Variants of a helical minibinder against fungal guanylate kinase

Target sequence: MNHVKTIKKNFLFQMDLFFFFNIYMFNTFSRRIVTTYRRSFISQFANMSSSSSSNSTRPIVISGPSGTGKSTLLKKLFAEYPGRFGFSVSNTTRKPRPGEVDGKDYNFSSVEEFKQLIEEEKFIEWAQFSGNYYGTTVKAVKDVAEQGRTCLLDIDMQGVKSVKKTDLNARYLFISPPSIEELRTRLTGRGTETDESLEKRIAAASAEMEYAETGAHDQIIVNDDLEKAYVEFKKFILEQE

Starting binder, 79 residues: MSDKEVVEQARLNIAQGEAMLKILQADLEEAQQVARHLGEDSEEAKARIRFLEEAVKMQKEAIKKFRKAFKEYIEALKQ

Here is the predicted structure of the unmutated complex.
């Protein structure tokens, strides 16, 4: 009995240590762990409401020419709102590279399995490059929403047209350079393009901007000033419809 | 606190620790996904991933140690 009381006293100390360790972990490694016990209880009520409104988180398609700062805007968004958003996991028939994980980096499959999904019309879009297939499924987009995250689709003009044919009911955002001339300057400044390659990219960007001018997107953001563009970007992304 | 109350509180603390582990694992996966998807190979992105990897490791070890202490307490109550 006295031995059991000693064990209990030591266990109560271990319980306090574990509690304070979890507070240390929050302060050191992740802001999402704020008051996890209390937040977990409140999240149970919020999740019950969210599951009753499972159609409230529409995917967002983000398009625009390469060199317009889309990746910078996306990085700022993920840094500011961890756990709020996600990318869909694409399917591919290429073999995994070292360090890649099935279901996280890609959904890896055989050519036969990929072609079966094509026949079953499961893809939003797909393409073949260098003997390998790549594609995005409707399921992969919906899986992000089922995780309680808003799915972001960073795709080109053809991808926008394809998503519009699906039942995803996405919202559409276009990121535009201030002008074609400004885009050319940005691409030339990288020093990675031949003259022929640059003109192909400018032609593609012109086509994308022309398509955006038809009203294909819910909003167009001109990225001339990164901080101003991010304010508009964030406002569109966080606005739920 | 009665022994019953201690056992109940310990189970709640374990559940909280497991929930925190899930959040850390999700944060790590997100950081890896963002870095890969956006082509980011910066030292800042790598440092973020390394910090989260260490956080996950530390959290797993803390839960394991606490579960062991809890099991020993439960066994002592049976004697």
């Amino acid at each position: 009995m006295n031995h059991v009381k000693t064990i209990k006293k030591n266990f109560l100390f271990q319980m306090d240590l574990f509690f304070f360790f979890n507070i240390y972990m929050f302060n050191t490694f992740s802001r999402r762990i704020v008051t996890t016990y209390r937040r977990s209880f409140i999240s149970q009520f919020a999740n019950m409401s969210s599951s009753s409104s499972s159609n409230s988180t529409r995917p967002i398609v983000i398009s625009g020419p390469s060199g317009t700062g889309k990746s910078t805007l996306l990085k700022k968004l993920f840094a500011e709102y961890p756990g709020r958003f996600g990318f869909s996991v694409s399917n591919t028939t290429r073999k995994p590279r070292p360090g890649e994980v099935d279901g996280k980096d890609y959904n890896f499959s055989s050519v036969e399995e990929f072609k079966q999904l094509i026949e079953e019309e499961k893809f939003i879009e797909w393409a073949q490059f260098s003997g390998n297939y790549y594609g995005t499924t409707v399921k992969a987009v919906k899986d992000v929403a089922e995780q309680g995250r808003t799915c972001l689709l960073d795709i080109d003009m053809q991808g926008v047209k394809s998503v519009k044919k699906t039942d995803l009911n996405a919202r559409y955002l276009f990121i535009s350079p201030p002008s074609i001339e400004e885009l050319r300057t940005r691409l030339t400044g990288r020093g990675t393009e031949t003259d022929e390659s640059l003109e192909k990219r400018i032609a593609a960007a012109s086509a994308e901007m022309e398509y955006a001018e038809t009203g294909a997107h819910d909003q167009i953001i001109v990225n001339d000033d990164l901080e101003k563009a991010y304010v508009e970007f964030k406002k569109f992304i966080l606005e739920q419809e | 606190m009665s022994d019953k109350e201690v056992v109940e509180q310990a189970r709640l603390n374990i559940a909280q620790g497991e929930a925190m582990l899930k959040i850390l694992q999700a944060d790590l996966e997100e950081a890896q996904q963002v870095a890969r998807h956006l082509g980011e190979d910066s030292e800042e992105a790598k440092a973020r991933i390394r910090f989260l990897e260490e956080a996950v490791k530390m959290q797993k070890e803390a839960i394991k140690k606490f579960r062991k202490a809890f099991k020993e307490y439960i066994e002592a109550l049976k004697q």

The binder's two helices span a site with two main parts. One is a helical stretch of the target rich in aromatic residues, including Phe11, Phe18, Phe21 and Phe29. The other, met by the end of the binder's first helix and the following loop, surrounds target Phe78 and Phe87 and is bordered by charged residues. All structures here, and every gain, loss or tie in binding, are computed estimates rather than measurements.

1. For Phe51Gly, the predicted outcome is a gain of affinity over the starting design. Phe51, in the binder's second helix, rests against target Phe29. Glycine hardly reaches that ring, and binder Leu52 takes up the contact. Glycine usually costs helix stability, so the gain suggests that the bulky phenylalanine hinders its neighbor's packing. This variant becomes the running best.

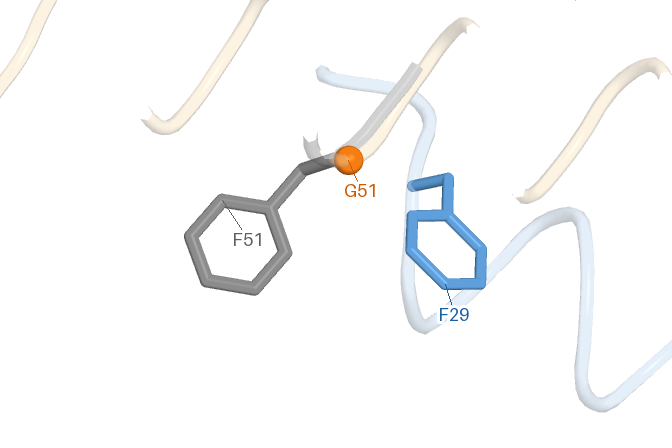
Phe51Gly beside target Phe29, with the old side chain in gray, the new one in orange and target residues in blue. Each close-up shows one of several predicted models, with close polar atoms joined by dashes; only those that persist from model to model count as bonds in the text.

2. With Ala76Leu present, modelled binding appears unaffected. Near the end of the second helix, alanine touches target Ile7, while leucine also reaches target Val4 and Lys8. Binder Asn13 adds a contact with target Phe19. The extra packing brings no evident benefit, and Ala76 stays.

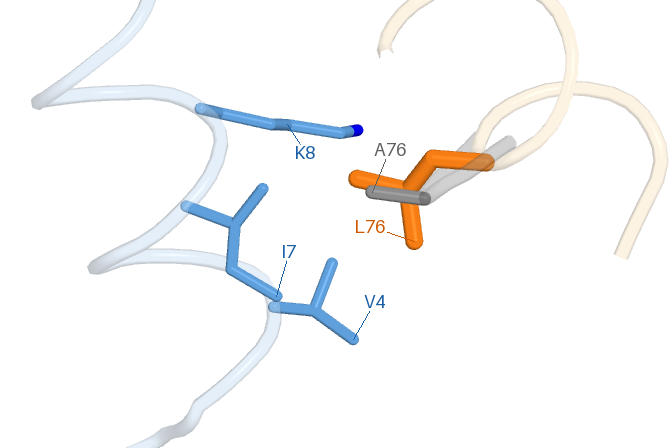
Ala76Leu with target Val4, Ile7 and Lys8.

3. Ala26Trp+Gln33Arg lowers predicted affinity relative to the running best. In the first helix, Ala26 only grazes target Arg32, whereas tryptophan reaches target Gln147 and Arg149. Arginine at 33 still lies against target Phe87, but its hydrogen bond goes to the backbone of target Lys104 instead of Phe87. Binder Asp27 switches its salt bridge from target Arg32 to Arg149, and binder Leu52 leaves target Phe29. The new contacts seem poor substitutes, though neither replacement can be blamed alone. Both are dropped.

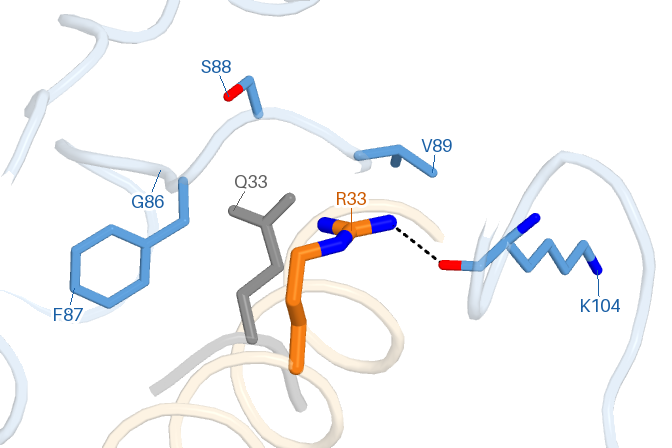
Gln33Arg with target Gly86, Phe87, Ser88, Val89 and Lys104.

4. Arg48Gln+Ala62Gln yields a binder expected to grip less firmly than the running best. Arg48, in the second helix, hydrogen-bonds to the backbone of target Phe29 and lies against target Arg31. Glutamine removes that pairing of like charges but also loses the hydrogen bond. At 62, glutamine meets the same target rings as alanine, Phe18 and Phe21, placing a polar group in nonpolar surroundings. Either change could be costly, and binder Leu52 again leaves target Phe29. Neither is kept.

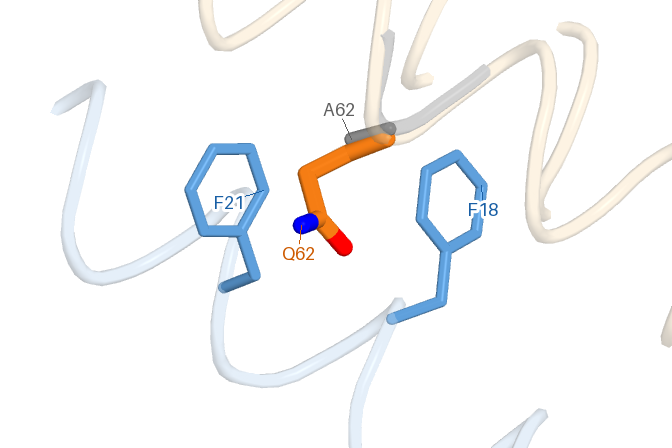
Ala62Gln with target Phe18 and Phe21, the old binder overlaid on the new pose.

5. Glu30Arg behaves in the model as a severely weakened binder. Glu30, in the first helix, contacts target Phe78 and Pro82 and hydrogen-bonds to the backbone of target Gly83. Arginine retains only the Pro82 contact, and the salt bridge from binder Asp27 to target Arg32 also goes. This spot probably suits a negative hydrogen-bond acceptor, especially with target Arg149 nearby. Glu30 stays.

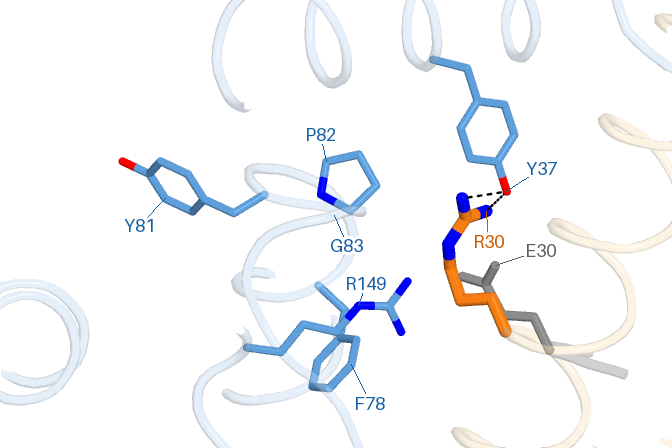
Glu30Arg with target residues including Phe78, Pro82, Gly83 and Arg149.

6. Computationally, the binder carrying Leu24Ala+Glu40Ser binds far less favorably than the running best. Leu24, in the first helix, only brushes target Met25 and Phe29, and alanine makes no lasting contact. In the loop, serine gives up the salt bridge from Glu40 to target Lys75. The pose shifts, with binder Asp27 and Glu30 leaving their partners for target Arg97 and Arg94. Losing the loop's charge is a plausible cause, but it is not tested alone. The pair is discarded.

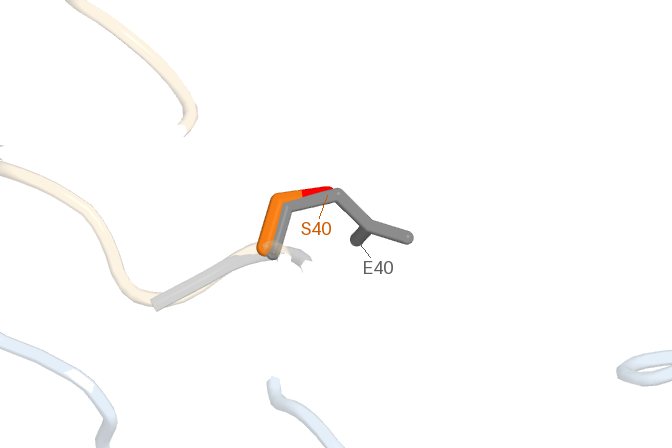
Glu40Ser, with the old binder overlaid on the new pose and no target residue near enough to draw.

7. For Ile23Phe, the prediction is essentially no change in affinity. Both side chains at this first-helix position contact target Phe26, Arg32 and Phe45. The patch apparently accepts an aromatic ring without rewarding it, so Ile23 remains.

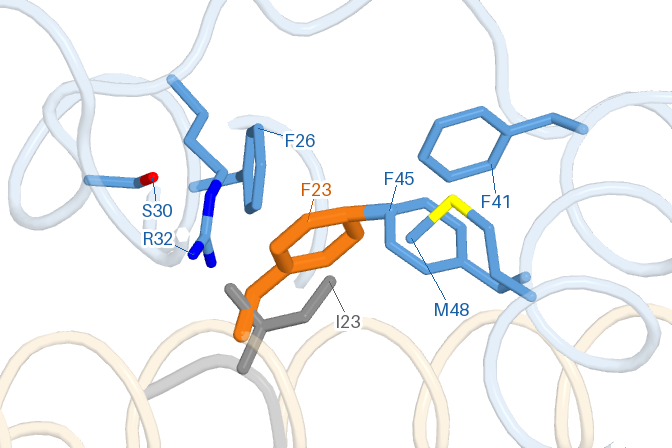
Ile23Phe with target residues including Phe26, Arg32 and Phe45.

8. In the presence of Val34Lys+His37Val, predicted binding is greatly diminished. Late in the first helix, Val34 covers target Phe78 and His37 covers target Phe87. In the variant the binder moves, placing Lys34 against target Ile118 and Glu119, and Val37 against target Trp126 and Tyr133. Binder Glu30 and Gln33 lose their hydrogen bonds to the target backbone. A charge facing Phe78 may be hard to accommodate, although losing the histidine ring could also matter. Neither replacement is carried forward.

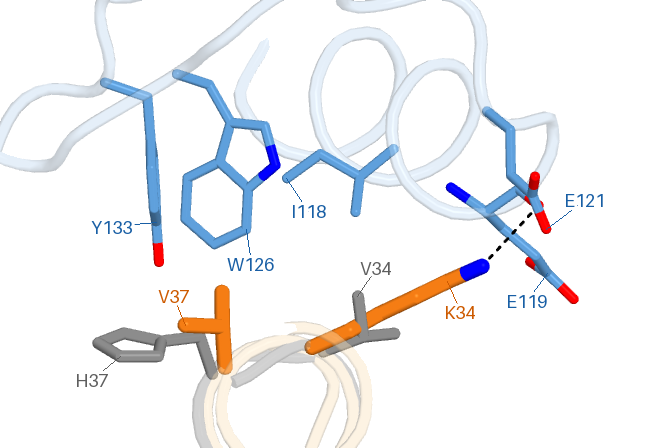
Val34Lys+His37Val with target Ile118, Glu119, Glu121, Trp126 and Tyr133, the old binder overlaid on the new pose.

9. Val34Ile is modelled as roughly equivalent to the running best. Isoleucine sits on target Phe78 just as valine does, suggesting that a small branched hydrophobic side chain is enough here. Val34 is retained.

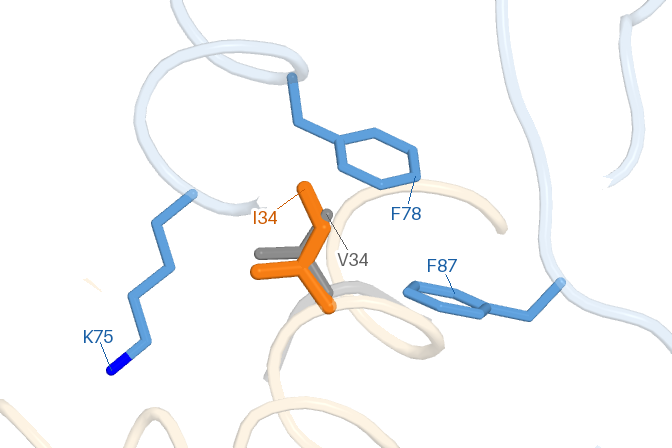
Val34Ile with target Lys75, Phe78 and Phe87.

10. By computation, the binder carrying His37Tyr binds comparably to the running best. Tyrosine keeps a ring against target Phe87 and adds a hydrogen bond to the backbone of target Ser88, while binder Gln33 loses its packing against Phe87. These changes may offset each other, and His37 stays.

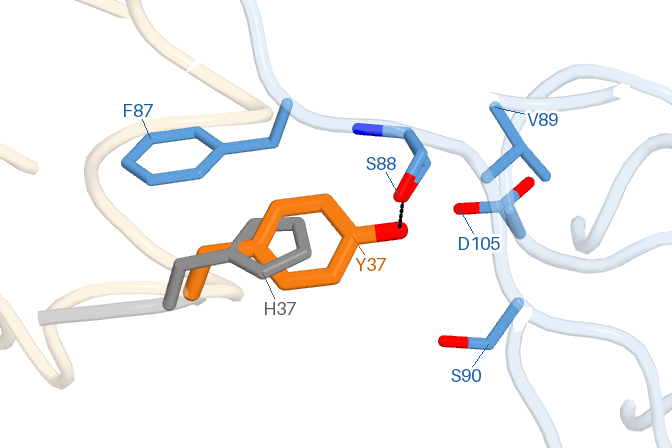
His37Tyr with target Phe87, Ser88, Val89, Ser90 and Asp105.

11. For Glu40Asp, the predicted result is a gain of affinity. The shorter acid preserves the loop's packing and salt bridge with target Lys75. Binder His37 gains a hydrogen bond to target Asp154, while binder Leu38 and Leu52 lose contact with target Phe87 and Phe29, respectively. The shorter reach may seat this end of the binder better, though the contacts do not settle the reason. Asp40 joins Gly51 in the running best.

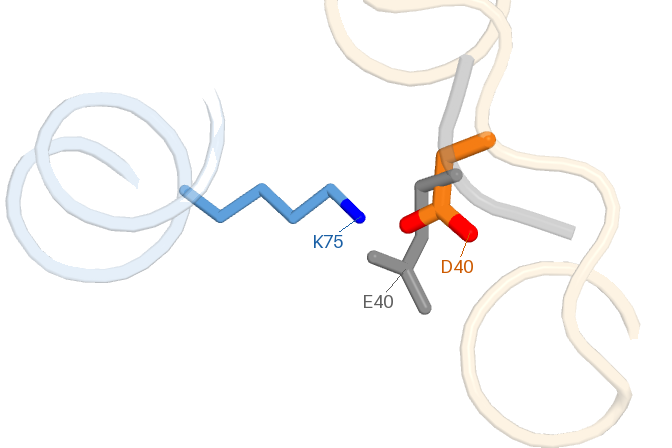
Glu40Asp with target Lys75.

12. With Asn13Tyr+Met20Val in the first helix, modelled binding appears enhanced. Asn13 touches only target Phe18, whereas tyrosine spreads across target Met15, Phe18 and Phe19. Valine at 20 keeps methionine's contact with target Phe45 but gives up Met25 and Phe26. Binder Leu24 settles onto target Phe29, and binder Ile23 leaves Phe45. An aromatic ring plausibly suits the nonpolar surface facing position 13, but the credit belongs to the pair. Both enter the running best.

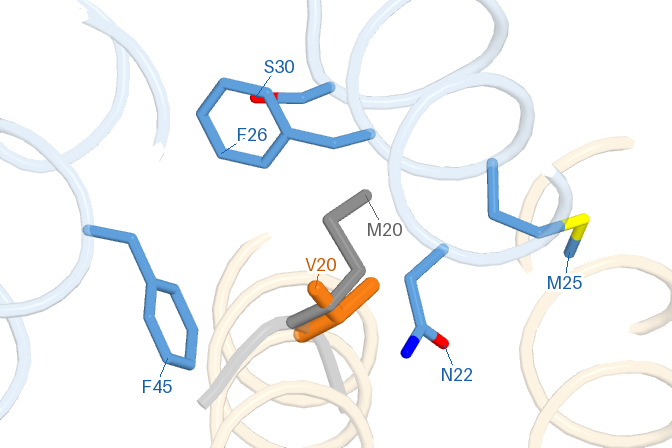
Met20Val with target Asn22, Met25, Phe26, Ser30 and Phe45.

13. Ile14Val+Arg36Gln decreases computed affinity relative to the running best. Both positions are in the first helix, and either residue at 14 scarcely meets target Phe18. Glutamine at 36 trades arginine's salt bridge with target Asp105 for a hydrogen bond to target Tyr106. Among other adjustments, binder Gln16 and Leu24 lose contact with target Phe45 and Phe29. The lost charge pair seems the likelier cause, though it is not isolated. Both replacements are dropped.

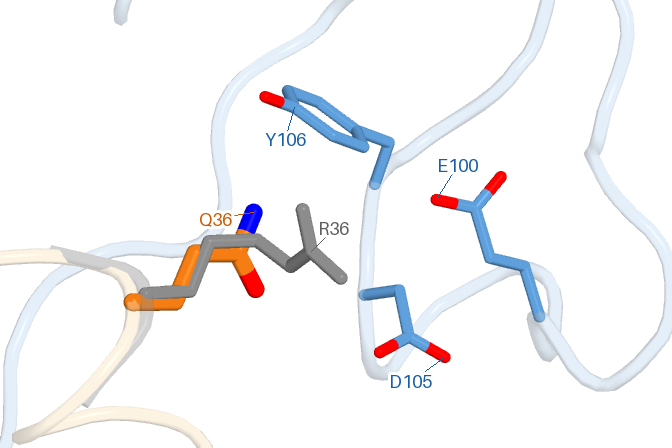
Arg36Gln with target Glu100, Asp105 and Tyr106.

14. Asp3Leu+Ala69Leu gives a binder predicted to hold about as firmly as the running best. At the start of the first helix, leucine forfeits the salt bridge from Asp3 to target Lys8 and finds no stable partner. In the second helix, position 69 moves from target Phe11 to Gln14. Other packing contacts come and go, so the effects may be small or may cancel. The running best is unchanged.

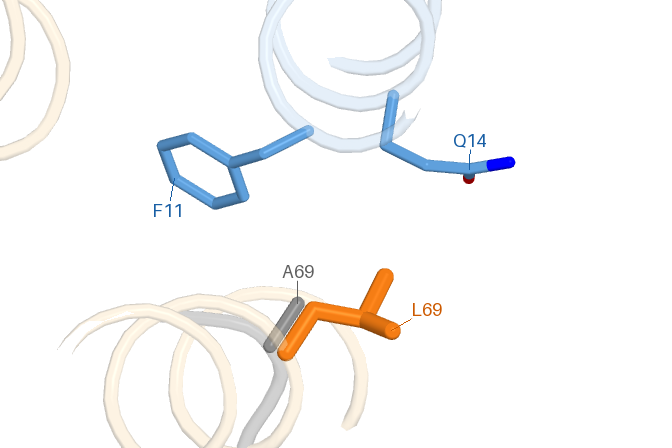
Ala69Leu with target Phe11 and Gln14.

15. Leu52Ile behaves as a weaker binder in the prediction. In the running best, Leu52 of the second helix is again against target Phe29, while isoleucine makes no consistent contact. Binder Arg48 also loses its hydrogen bond to the Phe29 backbone and its contact with target Arg31. Branching closer to the backbone probably fits this spot less well, and Leu52 stays.

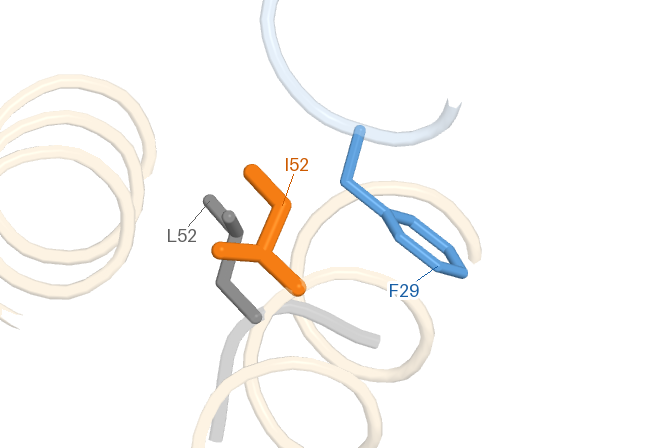
Leu52Ile with target Phe29.

The best design overall comes from step 12 and carries Phe51Gly+Glu40Asp+Asn13Tyr+Met20Val. It is predicted to bind far better than the start, and its interface is modelled with confidence.

Final binder: MSDKEVVEQARLYIAQGEAVLKILQADLEEAQQVARHLGDDSEEAKARIRGLEEAVKMQKEAIKKFRKAFKEYIEALKQ

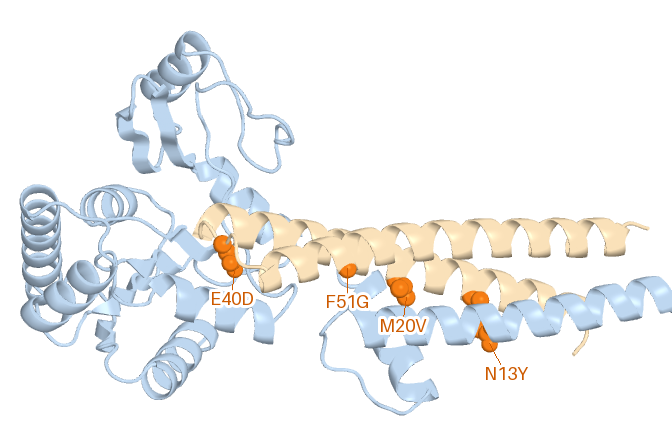
The whole final complex, with the target in pale blue, the binder in pale orange and side chains that differ from the start as orange spheres.

Along the target's aromatic stretch, the predictions favor nonpolar side chains of fitting shape. Binder Val6, Phe66, Phe70 and Tyr73 cover target Phe11, although none is varied here. Tyrosine at binder position 13 together with valine at 20 is favored over the starting pair. Around target Phe29, the preferred binder has leucine rather than isoleucine at 52, glycine rather than phenylalanine at 51, and Arg48 retained along with the more distant Ala62.

Around target Phe78 and Phe87, the predictions favor a binder with glutamate at 30, glutamine at 33, valine or isoleucine at 34, and histidine or tyrosine at 37. They also favor complementary charges, with binder Asp27, Arg36 and Asp40 facing target Arg32, Asp105 and Lys75. Support for positions 27, 33 and 36 is indirect or comes from paired replacements. The clearest things to avoid are arginine at 30 and the two pairs that displace the binder, Leu24Ala+Glu40Ser and Val34Lys+His37Val. Extra hydrophobic bulk at 23, 34 or 76 brings no predicted gain.